# Antibody loops against an N-acetyltransferase

The target is an N-acetyltransferase from Eubacteriales: MEVKHESDIFYIGKNKEDYQTKVTYTFFRDDVIVIKETRSKKEYRGQGQAKKVLAAVIEWAREKDMKILPECPYASKVMRENDDYTDMIFSDGKNESSE

The starting antibody Fv, numbered sequentially along each chain: VH: QVQLQQSGAELARPGASVKLSCKATGYTLTYQEMQWVKQRPGQGMEWIGAIHPRYDYTRYTQKFKGKATLTADKSSSTAFMQLRSLASEDSAVYYCARQEITSPDSSRWYWGQGTTLTVSS VL: QAVVTQESALTTSPGETVTLTCRSSTGAVGTGQRVNWVQEKPDHLFTGLIGGKLNRLPGVPARFSGSLIGDKAALTITGAQTEDEAIYFCALFYGDPRVFGGGTKLTVL

Co-folded model of the target and the binder:
Amino acid sequence: MEVKHESDIFYIGKNKEDYQTKVTYTFFRDDVIVIKETRSKKEYRGQGQAKKVLAAVIEWAREKDMKILPECPYASKVMRENDDYTDMIFSDGKNESSE
Amino acid sequence: QVQLQQSGAELARPGASVKLSCKATGYTLTYQEMQWVKQRPGQGMEWIGAIHPRYDYTRYTQKFKGKATLTADKSSSTAFMQLRSLASEDSAVYYCARQEITSPDSSRWYWGQGTTLTVSS
Amino acid sequence: QAVVTQESALTTSPGETVTLTCRSSTGAVGTGQRVNWVQEKPDHLFTGLIGGKLNRLPGVPARFSGSLIGDKAALTITGAQTEDEAIYFCALFYGDPRVFGGGTKLTVL
């Protein structure tokens, strides 16, 4: 199934209103997104769709030179347990010195 | 329609502190950064720092660390900047600004009307 | 400590094409840089023109375009109009913080 991207949502399904599985996000800042929610409708759970949609979000973020703050528990778990994704986690929630 | 309404002009003495405000309407304050900029005549614009109220995250240009403190009150949708140990070089117009980001490749800026701070003895 | 440098002033005439530039002290402005261009008109009226990937922002006249020229970011006004007389700031940010240039005063005579 093809993962689609519209506005603030990545999903598998007919459209963003008639989705099977979705991942939603917002911008924390112009180079950091927050993954807010990962959701699969009941009949589509257990099919690996959430992992596939999340992988698309991460690849898009990497392509755009962004990092991810995984507020969603599912996204947090997957990203922390996968060595390929740990570099994408935005880990600094404190003041940053600038030059 | 998005609006950033800043507090009125301030007159202060050297060594004092001042707290400037920026009230956001038309947007929830919690999901994007509020940024602060200083403009002096002939000096261009200087980015002071930003606050993200939801994550209690602040960042500052090195020049302004220790000079400026950014806070926010989510319930009133208001961001604040306190400037301490005021000196004549702090006389400027201070702007709050919010970047609405719809994609990594597209954003829109909303600016407050500015607050003039005059520091004189 | 990054410094962003712009021309201090430029003069053009209605109908002419003018290009303003924006140079970083830290190196060439590359394709991965996020560059913003902002117009200031009298009474501190700020309008965003060019977004982070050199795209024209919604509502901005088509005569404004952002680009990279050599190692600099550029704002080109094709067919300048008298209302384009303003101060133009670039801001460069990649990996934070955002750094503004000193501004270019554009005069349209």

None of these antibodies has been made or assayed; all structures and binding effects are predictions.

## CDR-H1, CDR-H2 and the light-chain rim

What does heavy Y31→D / light G30→T do, given that the tyrosine rests against target K36 and the glycine has no stable contact?

The pair is computed to be favorable, and this design becomes the parent for further changes. Heavy D31 only grazes target F27, and light T30 finds no lasting partner. A negative charge near target K36 may help, but the contacts do not explain the gain, and neither change can be credited alone.

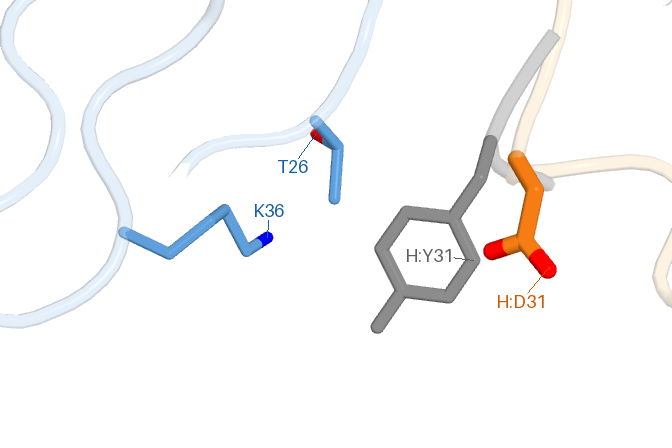
Heavy Y31→D beside target T26 and K36, with the old side chain gray, the new one orange and target residues blue. The close-ups each come from a single predicted structure, whose polar contacts are dashed; a bond that most other predictions lack is treated as absent in the text.

Heavy Y55 lies against target F28, V34 and E71 and hydrogen-bonds to E71, so how does heavy Y55→N fare?

It is computed to be unfavorable, and the parent stays. The design cannot be placed reliably on the target. Asparagine can form hydrogen bonds, but is probably too short and polar to cover target F28 and V34 while reaching E71.

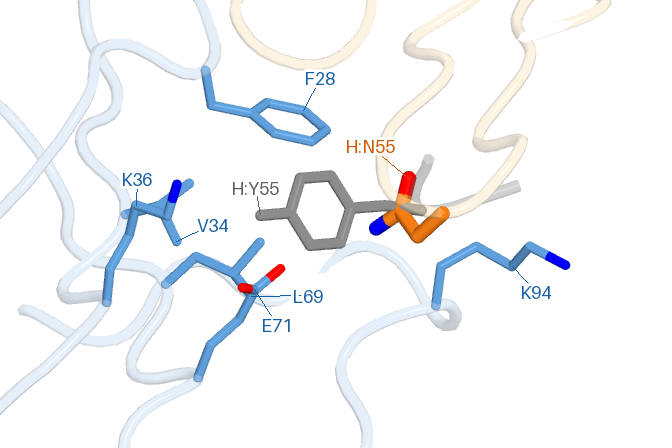
Heavy Y55→N with target F28, V34, K36 and E71.

What about heavy E33→K / heavy Y55→R, replacing that same tyrosine and a glutamate that touches target F28 and R29?

This design is computed to be strongly unfavorable and is dropped. Its placement is uncertain, so its contacts cannot be read. Added positive charge near target R29 and K36 may compound the loss of the ring, though the two changes cannot be separated.

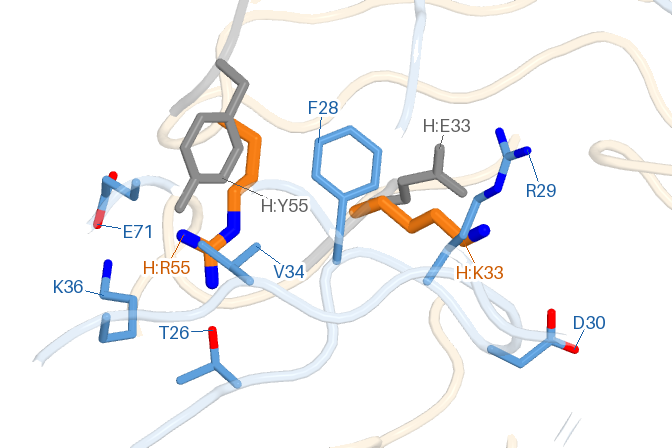
Heavy E33→K / heavy Y55→R laid onto the parent's pose, with target F28, R29, K36 and E71.

Does light Y94→N matter, where the tyrosine has no consistent contact with the target?

The computed effect is neutral, and the parent keeps its tyrosine. Asparagine makes no lasting contact either, which probably explains the indifference.

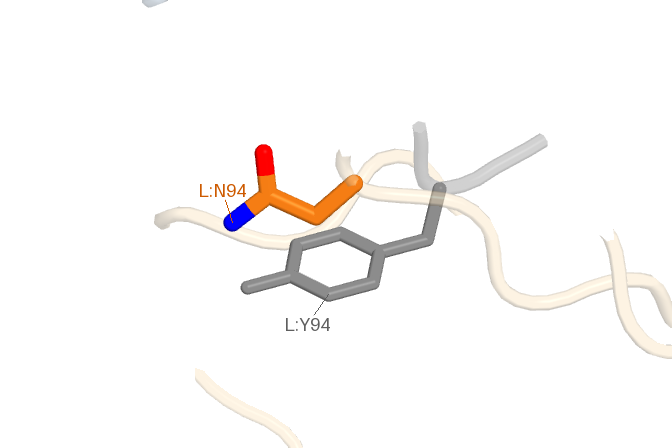
Light Y94→N, with no target residue near enough to draw.

How does heavy Y55→I fare in place of the ring that meets target F28, V34 and E71?

Isoleucine is computed to be unfavorable, so tyrosine stays. No dependable binding geometry emerges. With both a polar and a nonpolar replacement falling short, the site seems to need tyrosine's combination of a broad ring and a hydroxyl that reaches target E71.

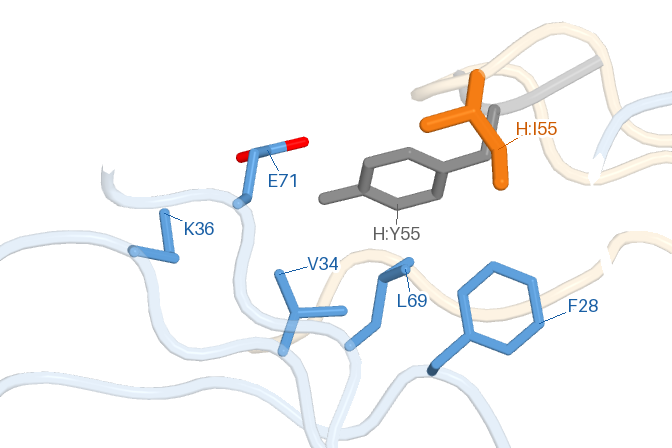
Heavy Y55→I with target F28, V34, L69 and E71.

## The third loops

Light D96 just brushes target R29; what comes of lengthening it with light D96→E?

The change is computed to be neutral and is not kept. Glutamate forms a salt bridge with target R29, while heavy Y57 gains contact with target G93, and heavy T58 and Y60 hydrogen-bond to target E96. These polar contacts may only repay the cost of displacing water.

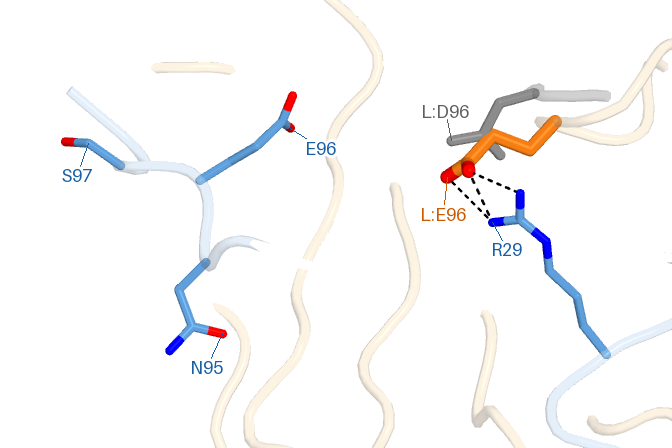
Light D96→E with target R29, N95, E96 and S97.

What happens with heavy S106→E, at a serine that has no regular target partner?

Predicted binding is essentially unchanged, and the parent stands. Glutamate also finds no partner, so its charge probably faces solvent. Light R34 loses contact with target D31 at no evident cost.

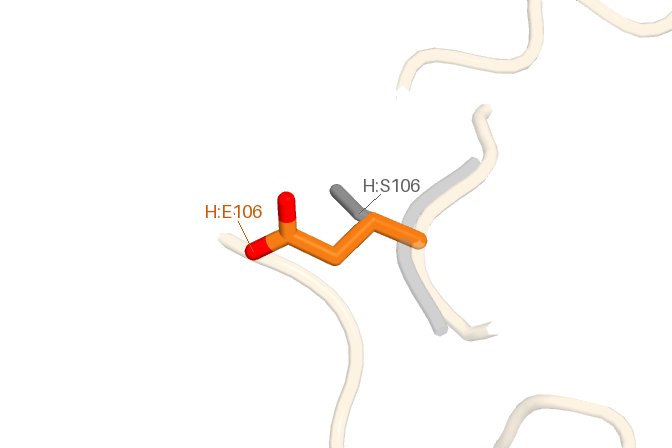
Heavy S106→E, with no target residue close enough to show.

Light F93 skims target D30 and D31, so what does adding a hydroxyl through light F93→Y do?

This design is computed to be neutral and is set aside. Tyrosine hydrogen-bonds to target R29 and D31, but light R34 loses its bond to the backbone of target K64. The gains and the loss may cancel.

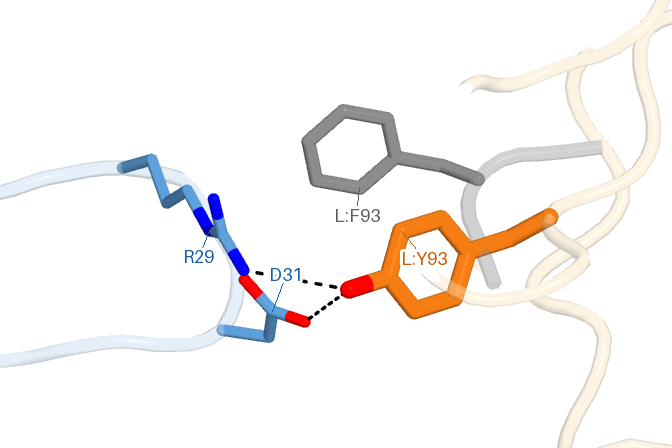
Light F93→Y with target R29 and D31, the parent laid onto the new pose.

## Around target F27 and F28

What follows from heavy Y57→K / heavy I101→P? The tyrosine touches target F28 and F90 and hydrogen-bonds to D92, while the isoleucine lies along target F27, R29 and D30.

Together they are computed to be unfavorable, and neither is kept. Lysine forms a salt bridge with target D92 but leaves the aromatic residues. Proline keeps isoleucine's partners, and light K53 gains a hydrogen bond to the backbone of target K64. Lost ring packing or a proline-constrained CDR-H3 could be responsible; this design alone cannot say which.

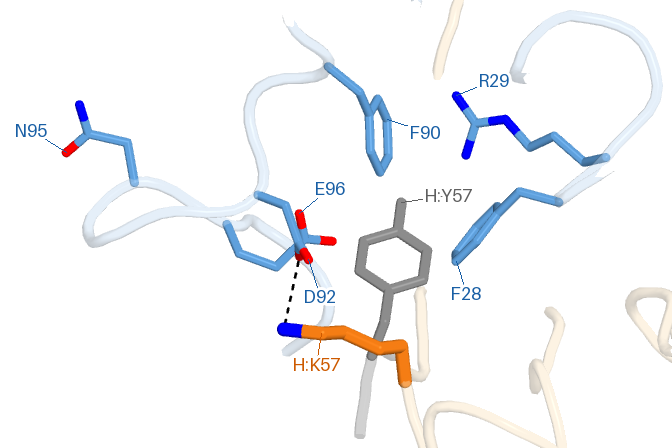
Heavy Y57→K with target F28, R29, F90 and D92.

Heavy H52 sits against target F28; how does heavy H52→I compare?

The swap is computed to be unfavorable, leaving histidine in place. Isoleucine still touches target F28, so the contacts offer no clear explanation. A flat, polar ring may fit here better than a branched hydrocarbon.

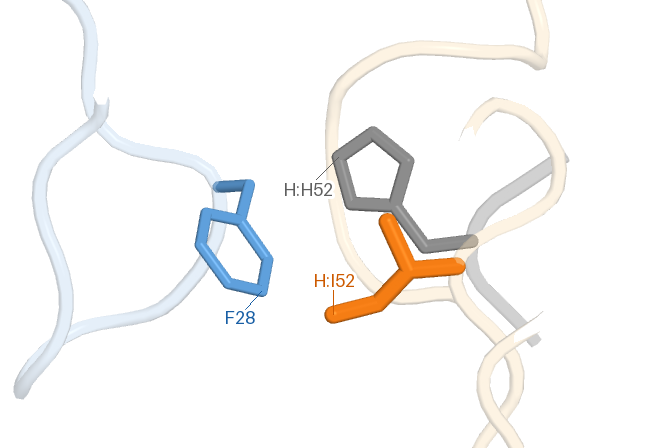
Heavy H52→I beside target F28.

And heavy Y57→K alone, replacing the ring that meets target F28, F90 and D92?

By itself it is computed to be neutral, and the parent is retained. Lysine touches target F28 and forms a salt bridge with D92, while heavy H52 gains a hydrogen bond to the backbone of target F28. This points to heavy I101→P, alone or in combination, as the likely liability in the earlier pair.

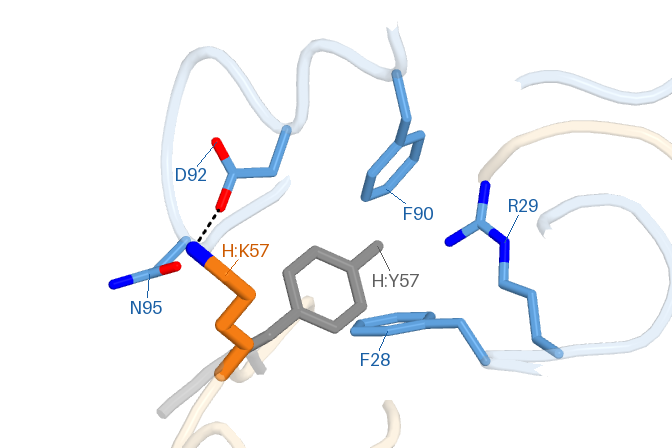
Heavy Y57→K with target F28, F90, D92 and N95.

## The light-chain loops and CDR-H3

What is the effect of light K53→M / light F93→L, when the lysine has no stable contact and the phenylalanine only skims target D30 and D31?

The combination is computed to be favorable and becomes the parent. Light M53 has no lasting partner, light L93 just reaches target D30, and light R34 loses contact with target D31. These contacts do not account for the gain, which cannot be assigned to either change.

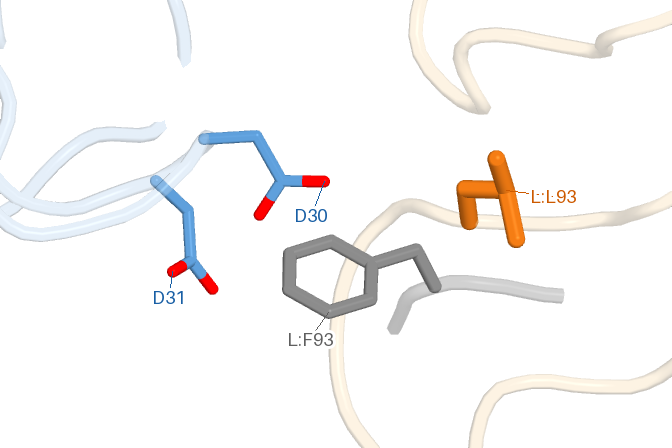
Light F93→L with target D30 and D31.

Heavy P104 nestles among target F27, W60, K64 and M66, so what does heavy P104→I do there?

The computed result is neutral, and proline stays. Isoleucine keeps target W60, K64 and M66 but loses F27, and the salt bridge from heavy D105 to target K64 disappears. This largely hydrophobic patch seems to accept either nonpolar side chain.

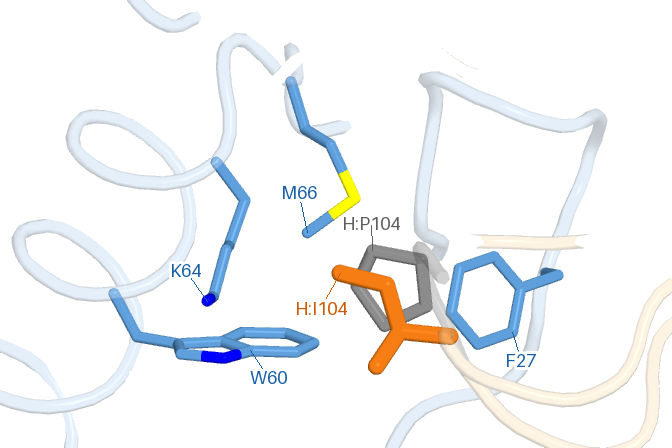
Heavy P104→I with target F27, W60, K64 and M66.

How about light P97→V, at a proline in glancing contact with target S98?

Valine is computed to be favorable and is carried forward. It has no persistent target contact, but light R34 gains a hydrogen bond to the backbone of target D65, and light L93 meets target D31. Meanwhile heavy I101 loses target D30, and light Y94 loses contacts it has in the parent with target D31 and D65. The benefit is probably indirect, with CDR-L3 settling differently without proline.

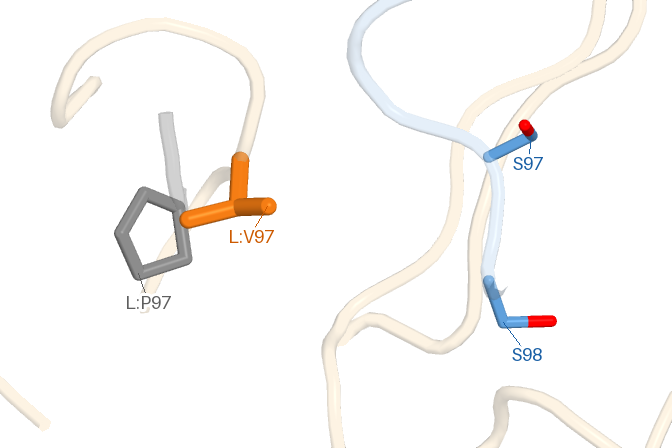
Light P97→V with target S97 and S98.

Heavy Q99 hydrogen-bonds to target D30, and heavy W109 has no regular target contact; what comes of heavy Q99→Y / heavy W109→Q?

The design is computed to be unfavorable and is discarded. Neither new residue holds a target contact. Heavy I101 trades target R29 for D30, heavy P104 loses target M66, and light R34 gains target D31. The missing hydrogen bond is a plausible cause, but removing tryptophan could also disturb the loop's support.

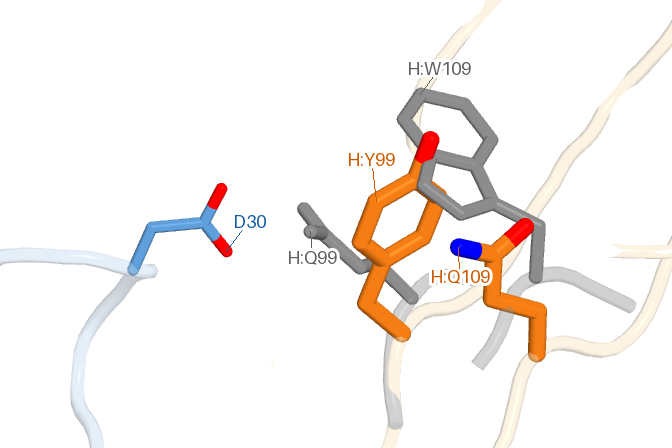
Heavy Q99→Y / heavy W109→Q with target D30.

What does heavy I101→M do where isoleucine now lies against target F27 and R29?

Methionine is computed to be favorable, giving a new parent. It touches target F27 and D30. Heavy H52 gains a hydrogen bond to the backbone of target F27, heavy T102 reaches target S7, and heavy R59 rests against target R29 without the earlier close approach of their positive charges. Heavy Y57 loses packing with target D92, and light R34 its bond to the backbone of target D30. A flexible, unbranched side chain may let the loops seat better, consistent with the suspected cost of proline here.

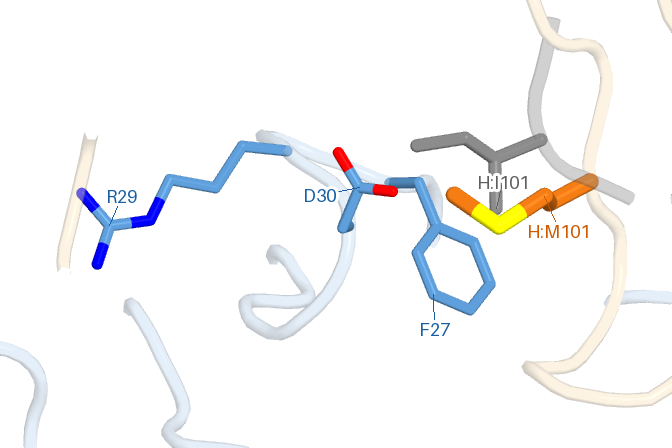
Heavy I101→M with target F27, R29 and D30.

What happens when light D96→Y replaces the aspartate that brushes target R29?

It is computed to be neutral and is not adopted. Tyrosine leans on target E96, heavy Y57 gains target R29 and G93, and heavy K65 hydrogen-bonds to the backbone of target E99. As with glutamate here, added contacts near the target's possibly mobile C-terminus seem to count for little.

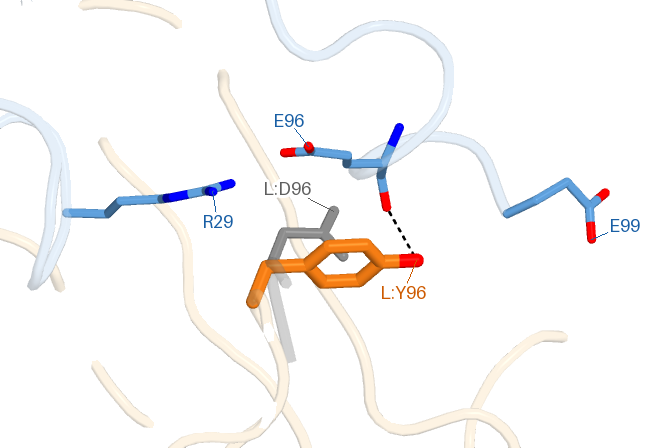
Light D96→Y with target R29, E96 and E99.

## The whole interface

The best design carries heavy Y31→D / I101→M and light G30→T / K53→M / F93→L / P97→V, and is computed to be far more favorable than the start, with a confidently predicted interface.

Its sequence: VH: QVQLQQSGAELARPGASVKLSCKATGYTLTDQEMQWVKQRPGQGMEWIGAIHPRYDYTRYTQKFKGKATLTADKSSSTAFMQLRSLASEDSAVYYCARQEMTSPDSSRWYWGQGTTLTVSS VL: QAVVTQESALTTSPGETVTLTCRSSTGAVTTGQRVNWVQEKPDHLFTGLIGGMLNRLPGVPARFSGSLIGDKAALTITGAQTEDEAIYFCALLYGDVRVFGGGTKLTVL

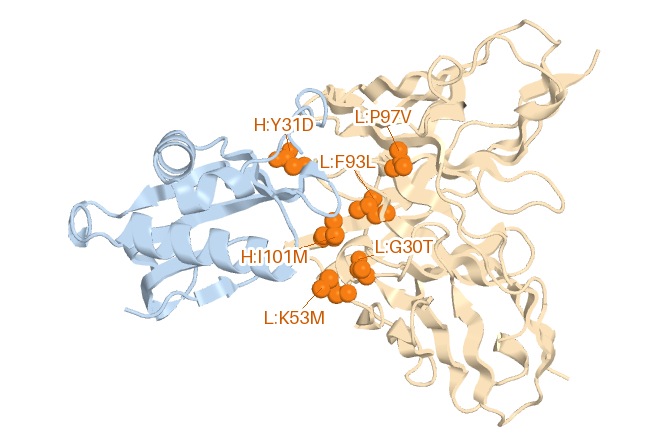
The final complex, with the target pale blue, the binder pale orange and side chains that differ from the start as orange spheres.

What does this target want from a binder? The predictions favor rings around target F28: histidine at heavy 52 and tyrosine at heavy 55, which also covers target V34 and hydrogen-bonds to K36 and E71. Heavy 57 accepts tyrosine or lysine. Around target F27, they favor flexible methionine at heavy 101 and a nonpolar residue at heavy 104, beside target W60 and M66.

Polar partners complete the modelled interface, though their individual contributions are not isolated. Heavy R59, heavy Q99 and light R98 engage target D30, heavy D31 and D105 pair with target K36 and K64 respectively, and light R34 bonds to the backbone of target K64 and D65. At the rim, the predictions favor light V97 and the pairing of light M53 with L93.

They argue against replacing heavy Y55 or H52 and, less certainly because the changes come in pairs, against lysine at heavy 33, proline at heavy 101, and heavy Q99→Y / W109→Q. An extra salt bridge or hydrogen bond at the edge does not by itself improve predicted binding.